# A nanobody against a Nocardioides fructose PTS component

An arginine stood out at one edge of this site, its long, positively charged side chain carried on a short turn between helical segments. Beside it ran a helix face of leucines, alanines and a glycine, bordered by a loop bearing a glutamate and a threonine. The target was the PTS system fructose-specific IIC component from Nocardioides, possibly just one domain of it, and the binder was a nanobody.

Target sequence: MTSSPAPFTTADLVTLDHPGGQDARDVVASLAARLTDAGRVSDAEAFVEAVMVREALESTVLPGGLALPHARSAAVDTLSVAVARLAAPVSFHDDKPDVDVVLLIAAPEEDPSSYLALLAKIAGACVRTSFRTELRGAGSADEAAGLVTGAIGRI

Starting nanobody: QVQLQESGGGLVQAGDSLRLSCAASGRSISDFGMGWFRQAPGKEREFVAASLGISIYADSVKGRFTISRNNAKNTVYLQMNSLKPEDTAVYYCVAVDISDSFDVVDPSDYDYWGQGTQVTVSS

Backbone model:
């Protein structure tokens, strides 16, 4: 018997007019709360802390104003991506462009190979100008989720 | 087209560090997803690390290896700390054009490969 795996992202995990925040932590905390509400994360505070520790080691801000904050954490139940397009850009790092698109990647401690595959596919997509243009131009959360899912393909 | 040449390999003892360099010519590395694969005798090529705006590592090397690049020198580096005998392999620098869709960990998706540099870690 086969079952469909949980989707990595859905319209419920996408926010197209996200108000942003004071800093990277505010945006990450907001997206982690959505992941928690969707049952993907069991301890939002622990997950946010893991993400911020990882971000401090090496910035995830990309050319073109995207950021890919991410962590593998015991607080995560389901490998997931939450997406925000920010209404006002946020500074994640002083030496990098301000960020107006965030893809937060949440990964369980078990199954590191699936996490690596997902991170690699998202990072590869986000460095392409065509993908960034499509994501910024998405007219709905469903469309944005579909673009991200299409970029990941099968893991 | 880009040509890649690795250097910095050698024989070291467990616990030592090495720094590999990969000099690129023909095109700027800023156009590429850059990475490192390795192949131990009798084994398949194995993903080590990639640089595509963020750094991505295989679990077996995370925390010990660091990929970096210097675009002005058109060079990619792999700093390898706390080396273990199981790190013994030929290390290959690789590149893929970032305008292409690709799977970072799949060796068949990289179009450009260096000749390799041998790293041997003795007990």
């Amino acid at each position: 018997m086969t079952s469909s795996p949980a989707p990595f992202t859905t319209a419920d995990l996408v926010t197209l007019d996200h108000p942003g925040g004071q800093d990277a932590r505010d945006v990450v905390a907001s997206l982690a709360a959505r992941l928690t509400d969707a049952g993907r994360v069991s301890d939002a505070e622990a997950f946010v802390e893991a993400v911020m520790v990882r971000e401090a080691l090496e910035s995830t801000v990309l050319p073109g104003g995207l950021a890919l904050p991410h962590a593998r954490s015991a607080a995560v139940d389901t490998l997931s991506v939450a997406v925000a397009r920010l209404a006002a850009p946020v500074s994640f790092h002083d030496d990098k462009p301000d960020v107006d698109v965030v893809l937060l990647i949440a990964a369980p401690e078990e199954d590191p190979s699936s996490y690596l595959a997902l991170l690699a596919k998202i990072a590869g997509a986000c460095v392409r100008t065509s993908f960034r243009t499509e994501l910024r131009g998405a007219g709905s959360a469903d469309e944005a989720a579909g673009l991200v899912t299409g970029a990941i393909g099968r893991i | 087209q880009v040509q890649l040449q690795e250097s910095g390999g050698g024989l070291v003892q467990a616990g030592d560090s090495l720094r590999l360099s990969c000099a690129a010519s023909g095109r700027s590395i800023s156009d590429f997803g850059m990475g490192w694969f390795r192949q131990a005798p009798g084994k398949e090529r194995e993903f080590v690390a990639a640089s595509l705006g963020i750094s991505i590592y295989a679990d077996s090397v995370k925390g010990r290896f660091t990929i970096s690049r210097n675009n002005a020198k058109n060079t990619v580096y792999l700093q390898m700390n706390s080396l273990k005998p199981e790190d013994t392999a030929v290390y290959y620098c690789v590149a893929v054009d970032i305008s292409d869709s690709f799977d970072v960990v799949d060796p068949s998706d990289y179009d450009y490969w260096g000749q390799g540099t041998q790293v041997t870690v003795s007990s």

All structures and outcomes here were computed by prediction, and none was measured in an assay. A script chose the edits, and each candidate was made from, and compared with, the best design so far, the incumbent. Numbering runs sequentially along each chain, without any antibody scheme.

In the starting model, the binder's CDR2 placed Leu52 on target Ala123, Ile54 on Thr60 and Ala123, and Ile56 on Ala120. Its Ser55 hydrogen-bonded to target Glu58, while its Asp59 paired with Arg72 and lay against Pro112. From CDR3, Ile98, Val104 and Val105 rested on target Val127, Ala120 and Leu116 respectively, and Asp103 formed a salt bridge with Lys121. In the binder's framework, Phe47 also touched target Leu116, and Lys62 sat near the like-charged Arg54.

## CDR2 between the target's loop and helix

The first candidate, I54P, was predicted to bind far more loosely than the incumbent. Binder Ile54 had spanned target Thr60 and Ala123, but with proline the nanobody could not be placed with any confidence. Proline restricts the backbone and removes its amide hydrogen, so it may have distorted CDR2, although there were no reliable contacts to confirm this.

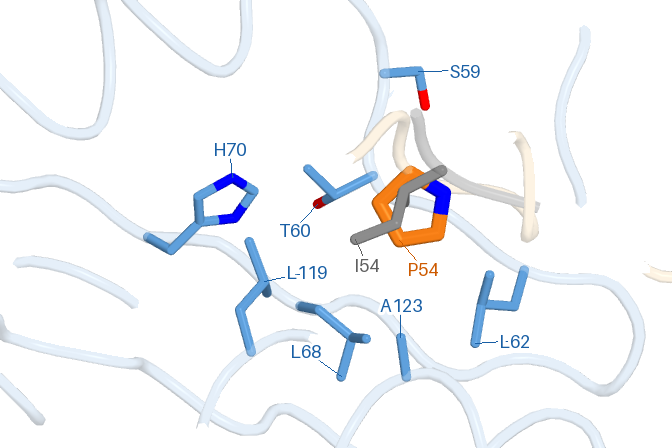
I54P is shown near target Thr60, Leu62 and Ala123, with the old side chain gray, the new one orange and the target's residues blue. Dashes in these pictures mark polar contacts in a single prediction; a bond that most other predictions lack is treated as absent in the text.

The computed effect of I54A on binding was negative. The alanine met target Leu119 in place of Thr60 and Ala123, and the whole pose shifted. Binder Ile98 gained Thr129 and Arg132, and binder Lys62 left Arg54 for Leu116, but Phe47 lost its hold on Leu116 and Asp59 its salt bridge to Arg72. A methyl group was probably too small to keep the loop seated as before.

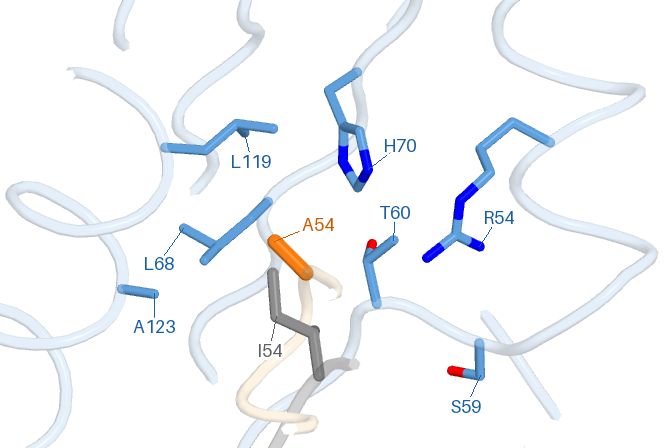
I54A is shown with target Thr60, Leu119 and Ala123.

The A58G candidate was expected to bind on par with the incumbent. Binder Ala58 only grazed target Leu116, as did the glycine, so the methyl group apparently contributed little. Binder Lys62 moved away from target Arg54 without evident benefit, and the starting design stayed in place.

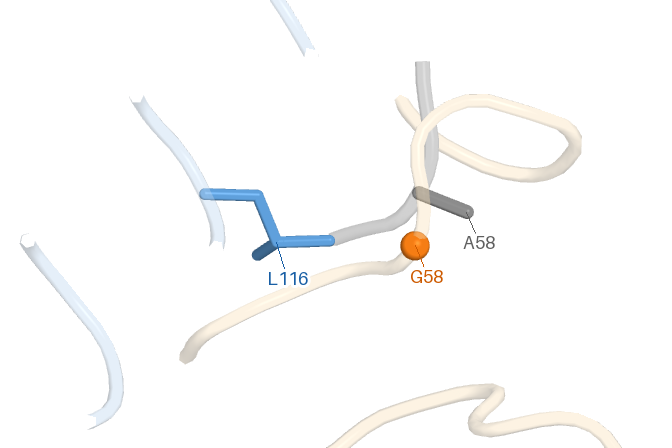
A58G is shown beside target Leu116.

## The polar margins at Arg128 and Glu58

With F32Y and D100E together, predicted binding was about level with the incumbent. Binder position 32, in CDR1, made no lasting contact as either aromatic residue. At position 100, in CDR3, the longer glutamate skimmed target Arg128 just as the aspartate had. The Lys62 repulsion again disappeared, and again the outcome did not move.

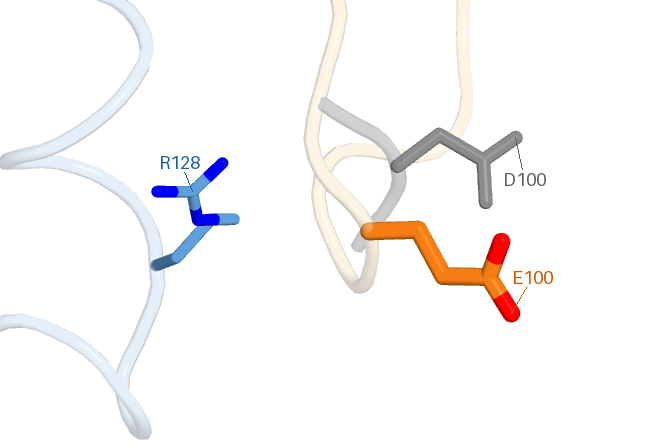
D100E is shown beside target Arg128.

Combining S55H with V104W had a negative effect on modelled binding. The histidine kept the serine's hydrogen bond to target Glu58 and also lay against it, while the tryptophan extended from Ala120 to Gly124. However, binder Asp103 lost its salt bridge with target Lys121. The bulky indole may have displaced its neighbour, but the two edits were not tested separately.

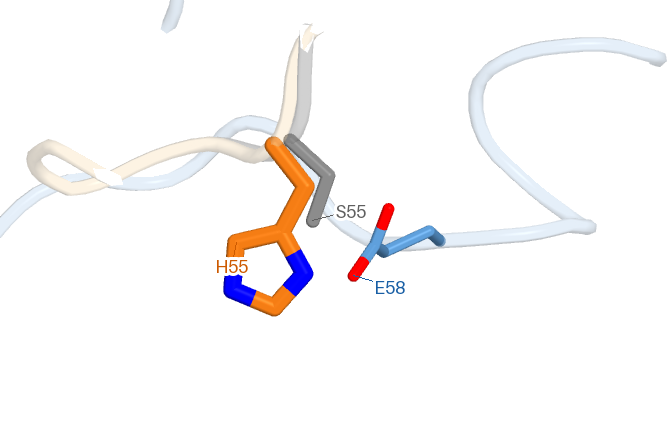
S55H is shown with target Glu58.

The S101E candidate was predicted to show stronger binding and became the incumbent. Binder Ser101 had hardly reached target Arg128, whereas the glutamate lay against it. No salt bridge appeared, though a long acidic side chain plausibly suited both the arginine's aliphatic stem and its charge. Binder Leu52 also gained target Val127. The Lys62 repulsion vanished too, but that had not helped earlier candidates.

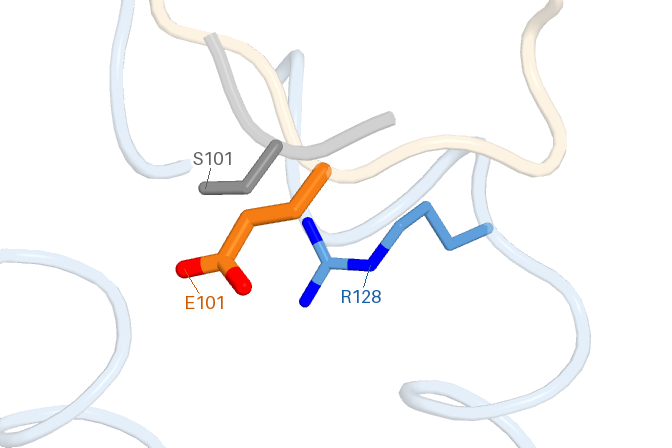
S101E is shown with target Arg128.

Adding S99D gave a binder computed to be tighter than the incumbent, and it was carried forward alongside S101E. Binder Ser99 had only brushed target Arg128. The aspartate hydrogen-bonded to both the backbone and the side chain of Thr129. Carboxylates are good acceptors for exposed amides and hydroxyls, so this likely anchored CDR3 at the edge of the site.

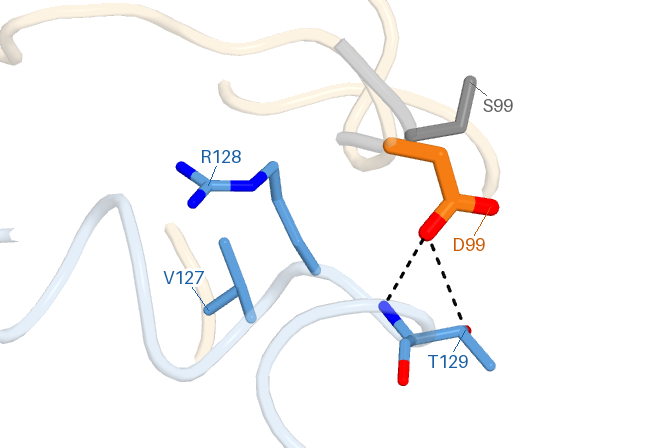
S99D is shown with target Val127, Arg128 and Thr129.

## The helix face around Ala120

The predicted effect of V104M with V105A was strongly negative. The methionine still sat on target Ala120, but Ala105 scarcely reached Leu116 and Ala120, both of which the valine had covered in the incumbent. CDR2 resettled, with Ile54 trading target Leu62 for Leu119 and Ala123, Ile56 gaining Ala120, and Leu52 losing Ala123. Binder Asp99 also lost its bond to the Thr129 backbone. Thinner packing at 105 was a plausible cause, though the methionine could not be excluded.

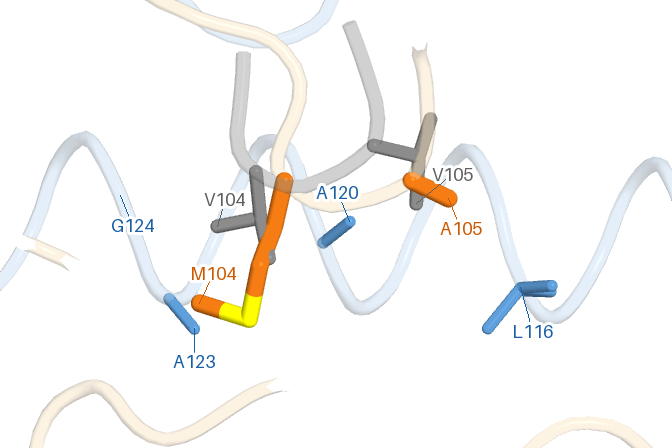
V104M and V105A are shown against target Leu116, Ala120, Ala123 and Gly124.

The I56F candidate was expected to bind much more weakly than the incumbent. Binder Ile56 by then rested on target Leu119, and the phenylalanine spread over Ala120 and Ala123 as well. Despite this wider coverage, binder Asp99 lost its hydrogen bond to the Thr129 backbone. The rigid ring may have propped the nanobody off the helix enough to disturb CDR3.

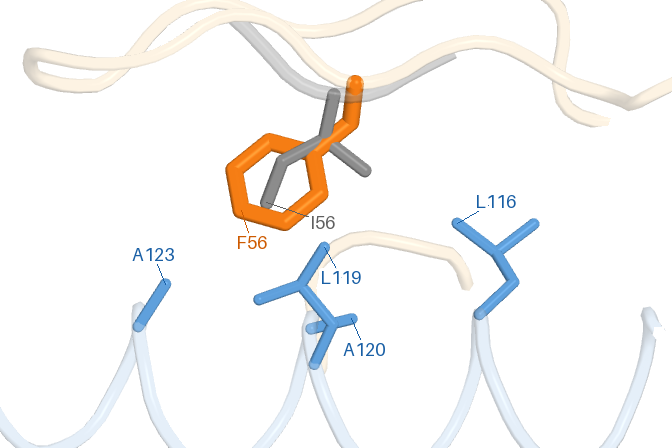
I56F is shown against target Leu116, Leu119, Ala120 and Ala123.

D99E with V105L gave tighter predicted binding, and this candidate became the incumbent. Binder Glu99 preserved the aspartate's hydrogen bonds to target Thr129. Leu105 kept Leu116 and Ala120 and added Ala117, while binder Ile54 let go of Leu62. Fuller coverage of the nonpolar helix would fit both this result and the decline with alanine at 105, but neither edit was isolated, so the credit stayed with the pair.

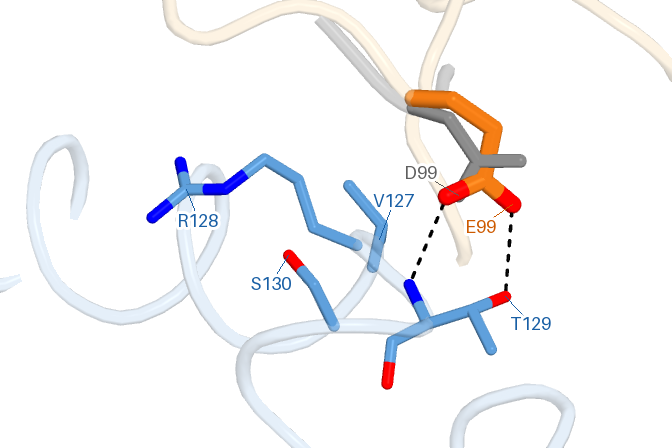
D99E is shown with target Val127, Arg128, Thr129 and Ser130.

## Around Thr60, Arg128 and Pro112

The computed effect of I54L was neutral, and the incumbent stood. Leucine rested on target Thr60 just as isoleucine had. This CDR2 position seemed to care little about branching, provided the side chain stayed aliphatic and similar in size.

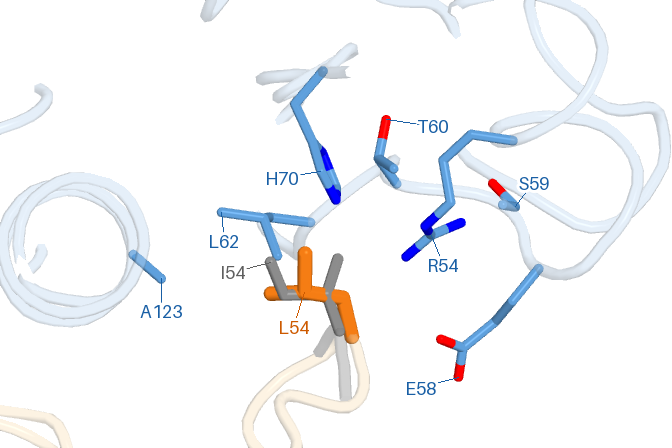
I54L is shown among target Glu58, Thr60, Leu62 and His70.

The D100Y candidate was predicted to bind about as well as the incumbent. Tyrosine, like aspartate and glutamate before it, made only glancing contact with target Arg128. Since removing the charge made no evident difference, binder position 100 probably lay outside the working interface.

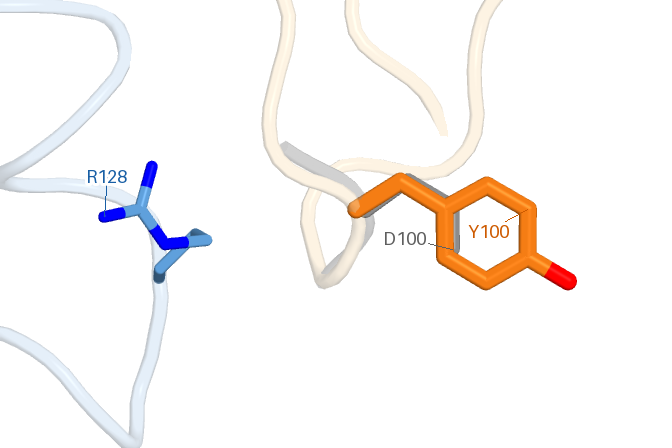
D100Y is shown beside target Arg128.

D59W likewise left modelled binding on par with the incumbent and was not kept. By this stage binder Asp59 lay against target Pro112 without its original salt bridge. The tryptophan retained Pro112 and added packing on Arg72. Indoles often stack well on prolines and arginines, and the contacts did not explain why this brought no gain.

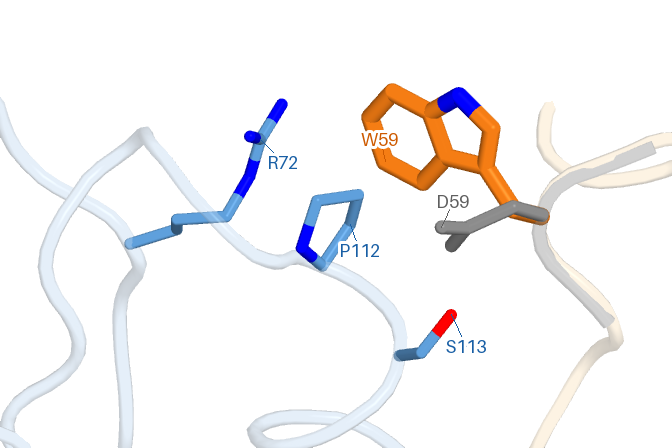
D59W is shown with target Arg72, Pro112 and Ser113.

The effect of I54Y on binding was predicted to be negative. Where binder Ile54 had touched only target Thr60, the tyrosine also reached Glu58, Leu62, Leu68, His70 and Leu119. Meanwhile binder Leu52 came off Val127. The ring may have wedged into the recess at its neighbour's expense. Taken with alanine, proline and leucine, this suggested that position 54 suited a medium-sized aliphatic residue.

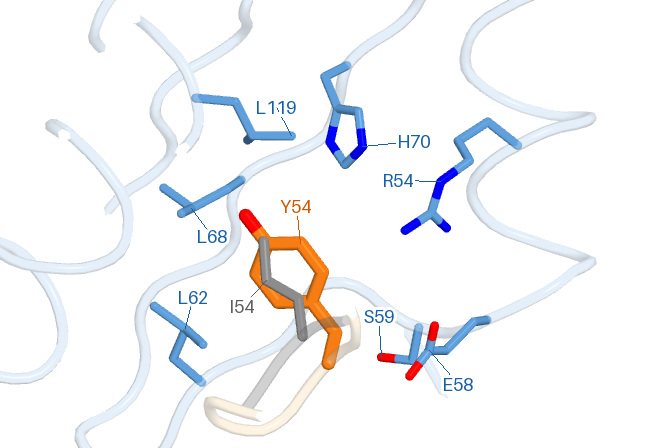
I54Y is shown among target Glu58, Leu62, Leu68, His70 and Leu119.

## Val127 and the neighbouring loop

The I98L candidate was expected to match the incumbent, which stayed. Either side chain at this CDR3 position rested on target Val127, consistent with a simple hydrophobic contact that tolerated both shapes.

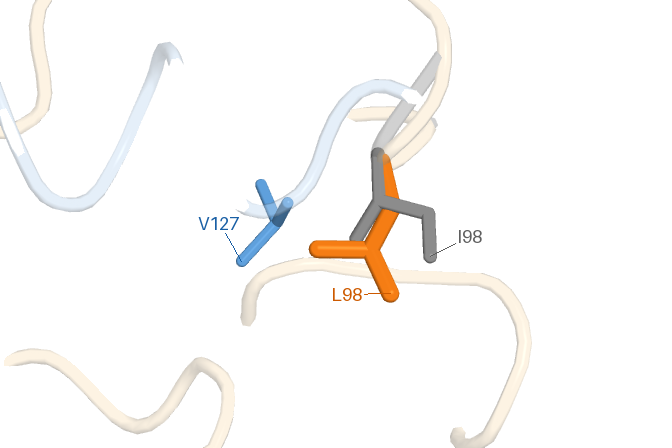
I98L is shown against target Val127.

With S55R, predicted binding was again about the same. Binder Ser55 had held target Glu58 through backbone and side-chain hydrogen bonds. Arginine replaced these with a salt bridge and packing on the same residue, and binder Ile54 regained Leu62. One polar arrangement had apparently been traded for another of similar worth, so the serine remained.

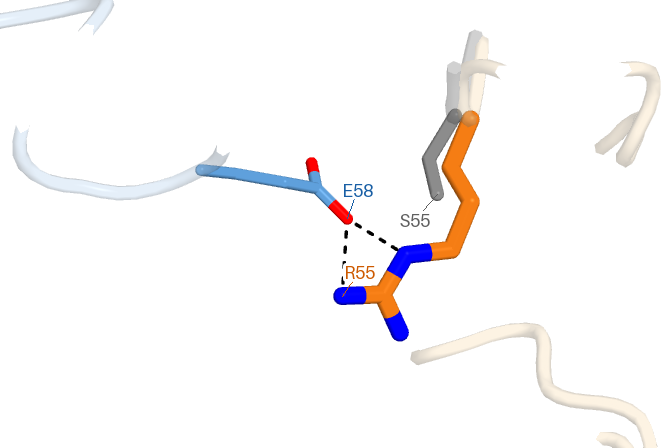
S55R is shown with target Glu58.

G53L with F102L had a large negative effect on computed binding. Binder Gly53 had lain just within reach of target Ser59, Val61 and Leu62. The leucine pressed on Leu62, Pro63 and Val127, and binder Leu52 lost Val127. Position 102 stayed marginal, with phenylalanine grazing Gly124 and leucine grazing Gly124 and Arg128. Crowding at 53, or loss of glycine's backbone freedom, seemed the likelier cause, but the paired edits left this unresolved.

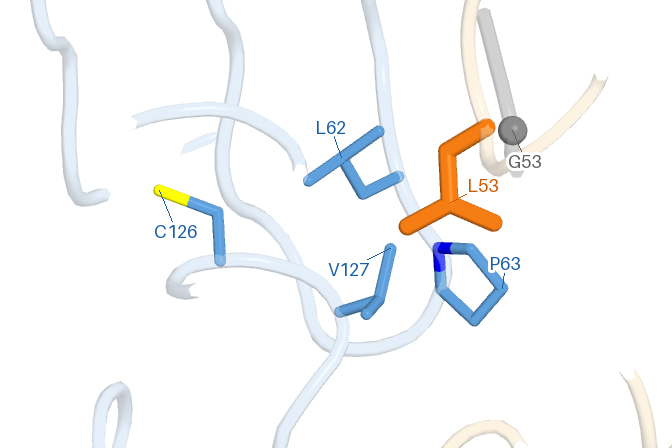
G53L is shown among target Leu62, Pro63, Cys126 and Val127.

The L52F candidate was predicted to show weaker binding than the incumbent. Binder Leu52 had bridged target Ala123 and Val127. Phenylalanine kept Ala123 but exchanged Val127 for Gly124, while binder Ile56 picked up Ala120. The flat ring probably fitted beside the valine less well than the branched leucine did.

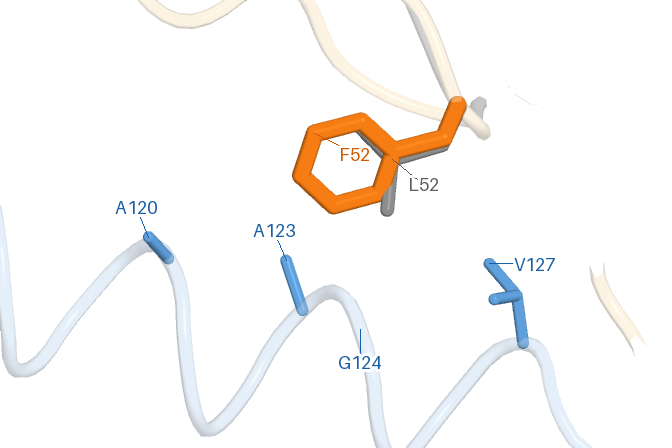
L52F is shown against target Ala120, Ala123, Gly124 and Val127.

## The interface as a whole

The best design overall came from the D99E and V105L candidate. It differed from the start by S99E, S101E and V105L, all in CDR3. It was predicted to bind far better than the starting nanobody, and its interface was modelled with confidence.

Final nanobody: QVQLQESGGGLVQAGDSLRLSCAASGRSISDFGMGWFRQAPGKEREFVAASLGISIYADSVKGRFTISRNNAKNTVYLQMNSLKPEDTAVYYCVAVDIEDEFDVLDPSDYDYWGQGTQVTVSS

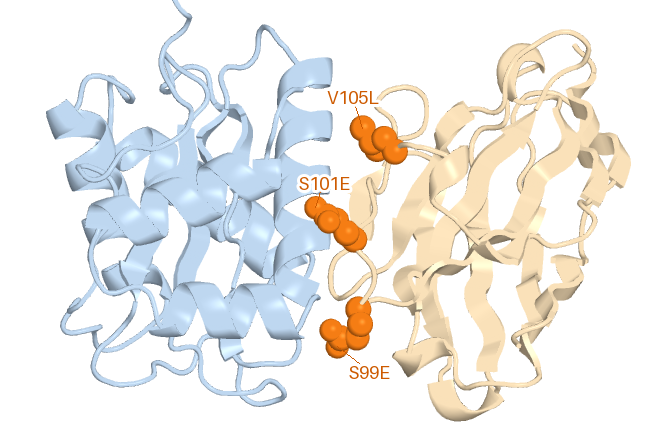
The whole final complex is shown with the target pale blue, the binder pale orange and the side chains that differ from the start as orange spheres.

The predictions favored an aliphatic surface over the target's helix. Binder Leu52 covered Ala123 and Val127, Ile56 met Leu119, Val104 sat on Ala120, and Leu105 spanned Leu116, Ala117 and Ala120. Isoleucine or leucine served equally at 98, against Val127, and at 54, against Thr60.

Around that surface they favored acidic CDR3 residues: a carboxylate at 99 bonded to target Thr129, glutamate at 101 along Arg128, and the original Asp103 paired with Lys121. Binder position 55 could engage Glu58 with either serine or arginine, and the substitutions tried at 32, 58, 59 and 100 made little difference.

The predictions disfavored proline or alanine at 54 and aromatic rings at 52, 54 or 56. Enlarging Gly53 or Val104 and shrinking position 105 were also suspect, though seen only in paired edits. Added bulk repeatedly touched more of the target while costing an existing contact with Val127, Thr129 or Lys121, so the modelled preference was for side chains that filled their own space and left those contacts intact.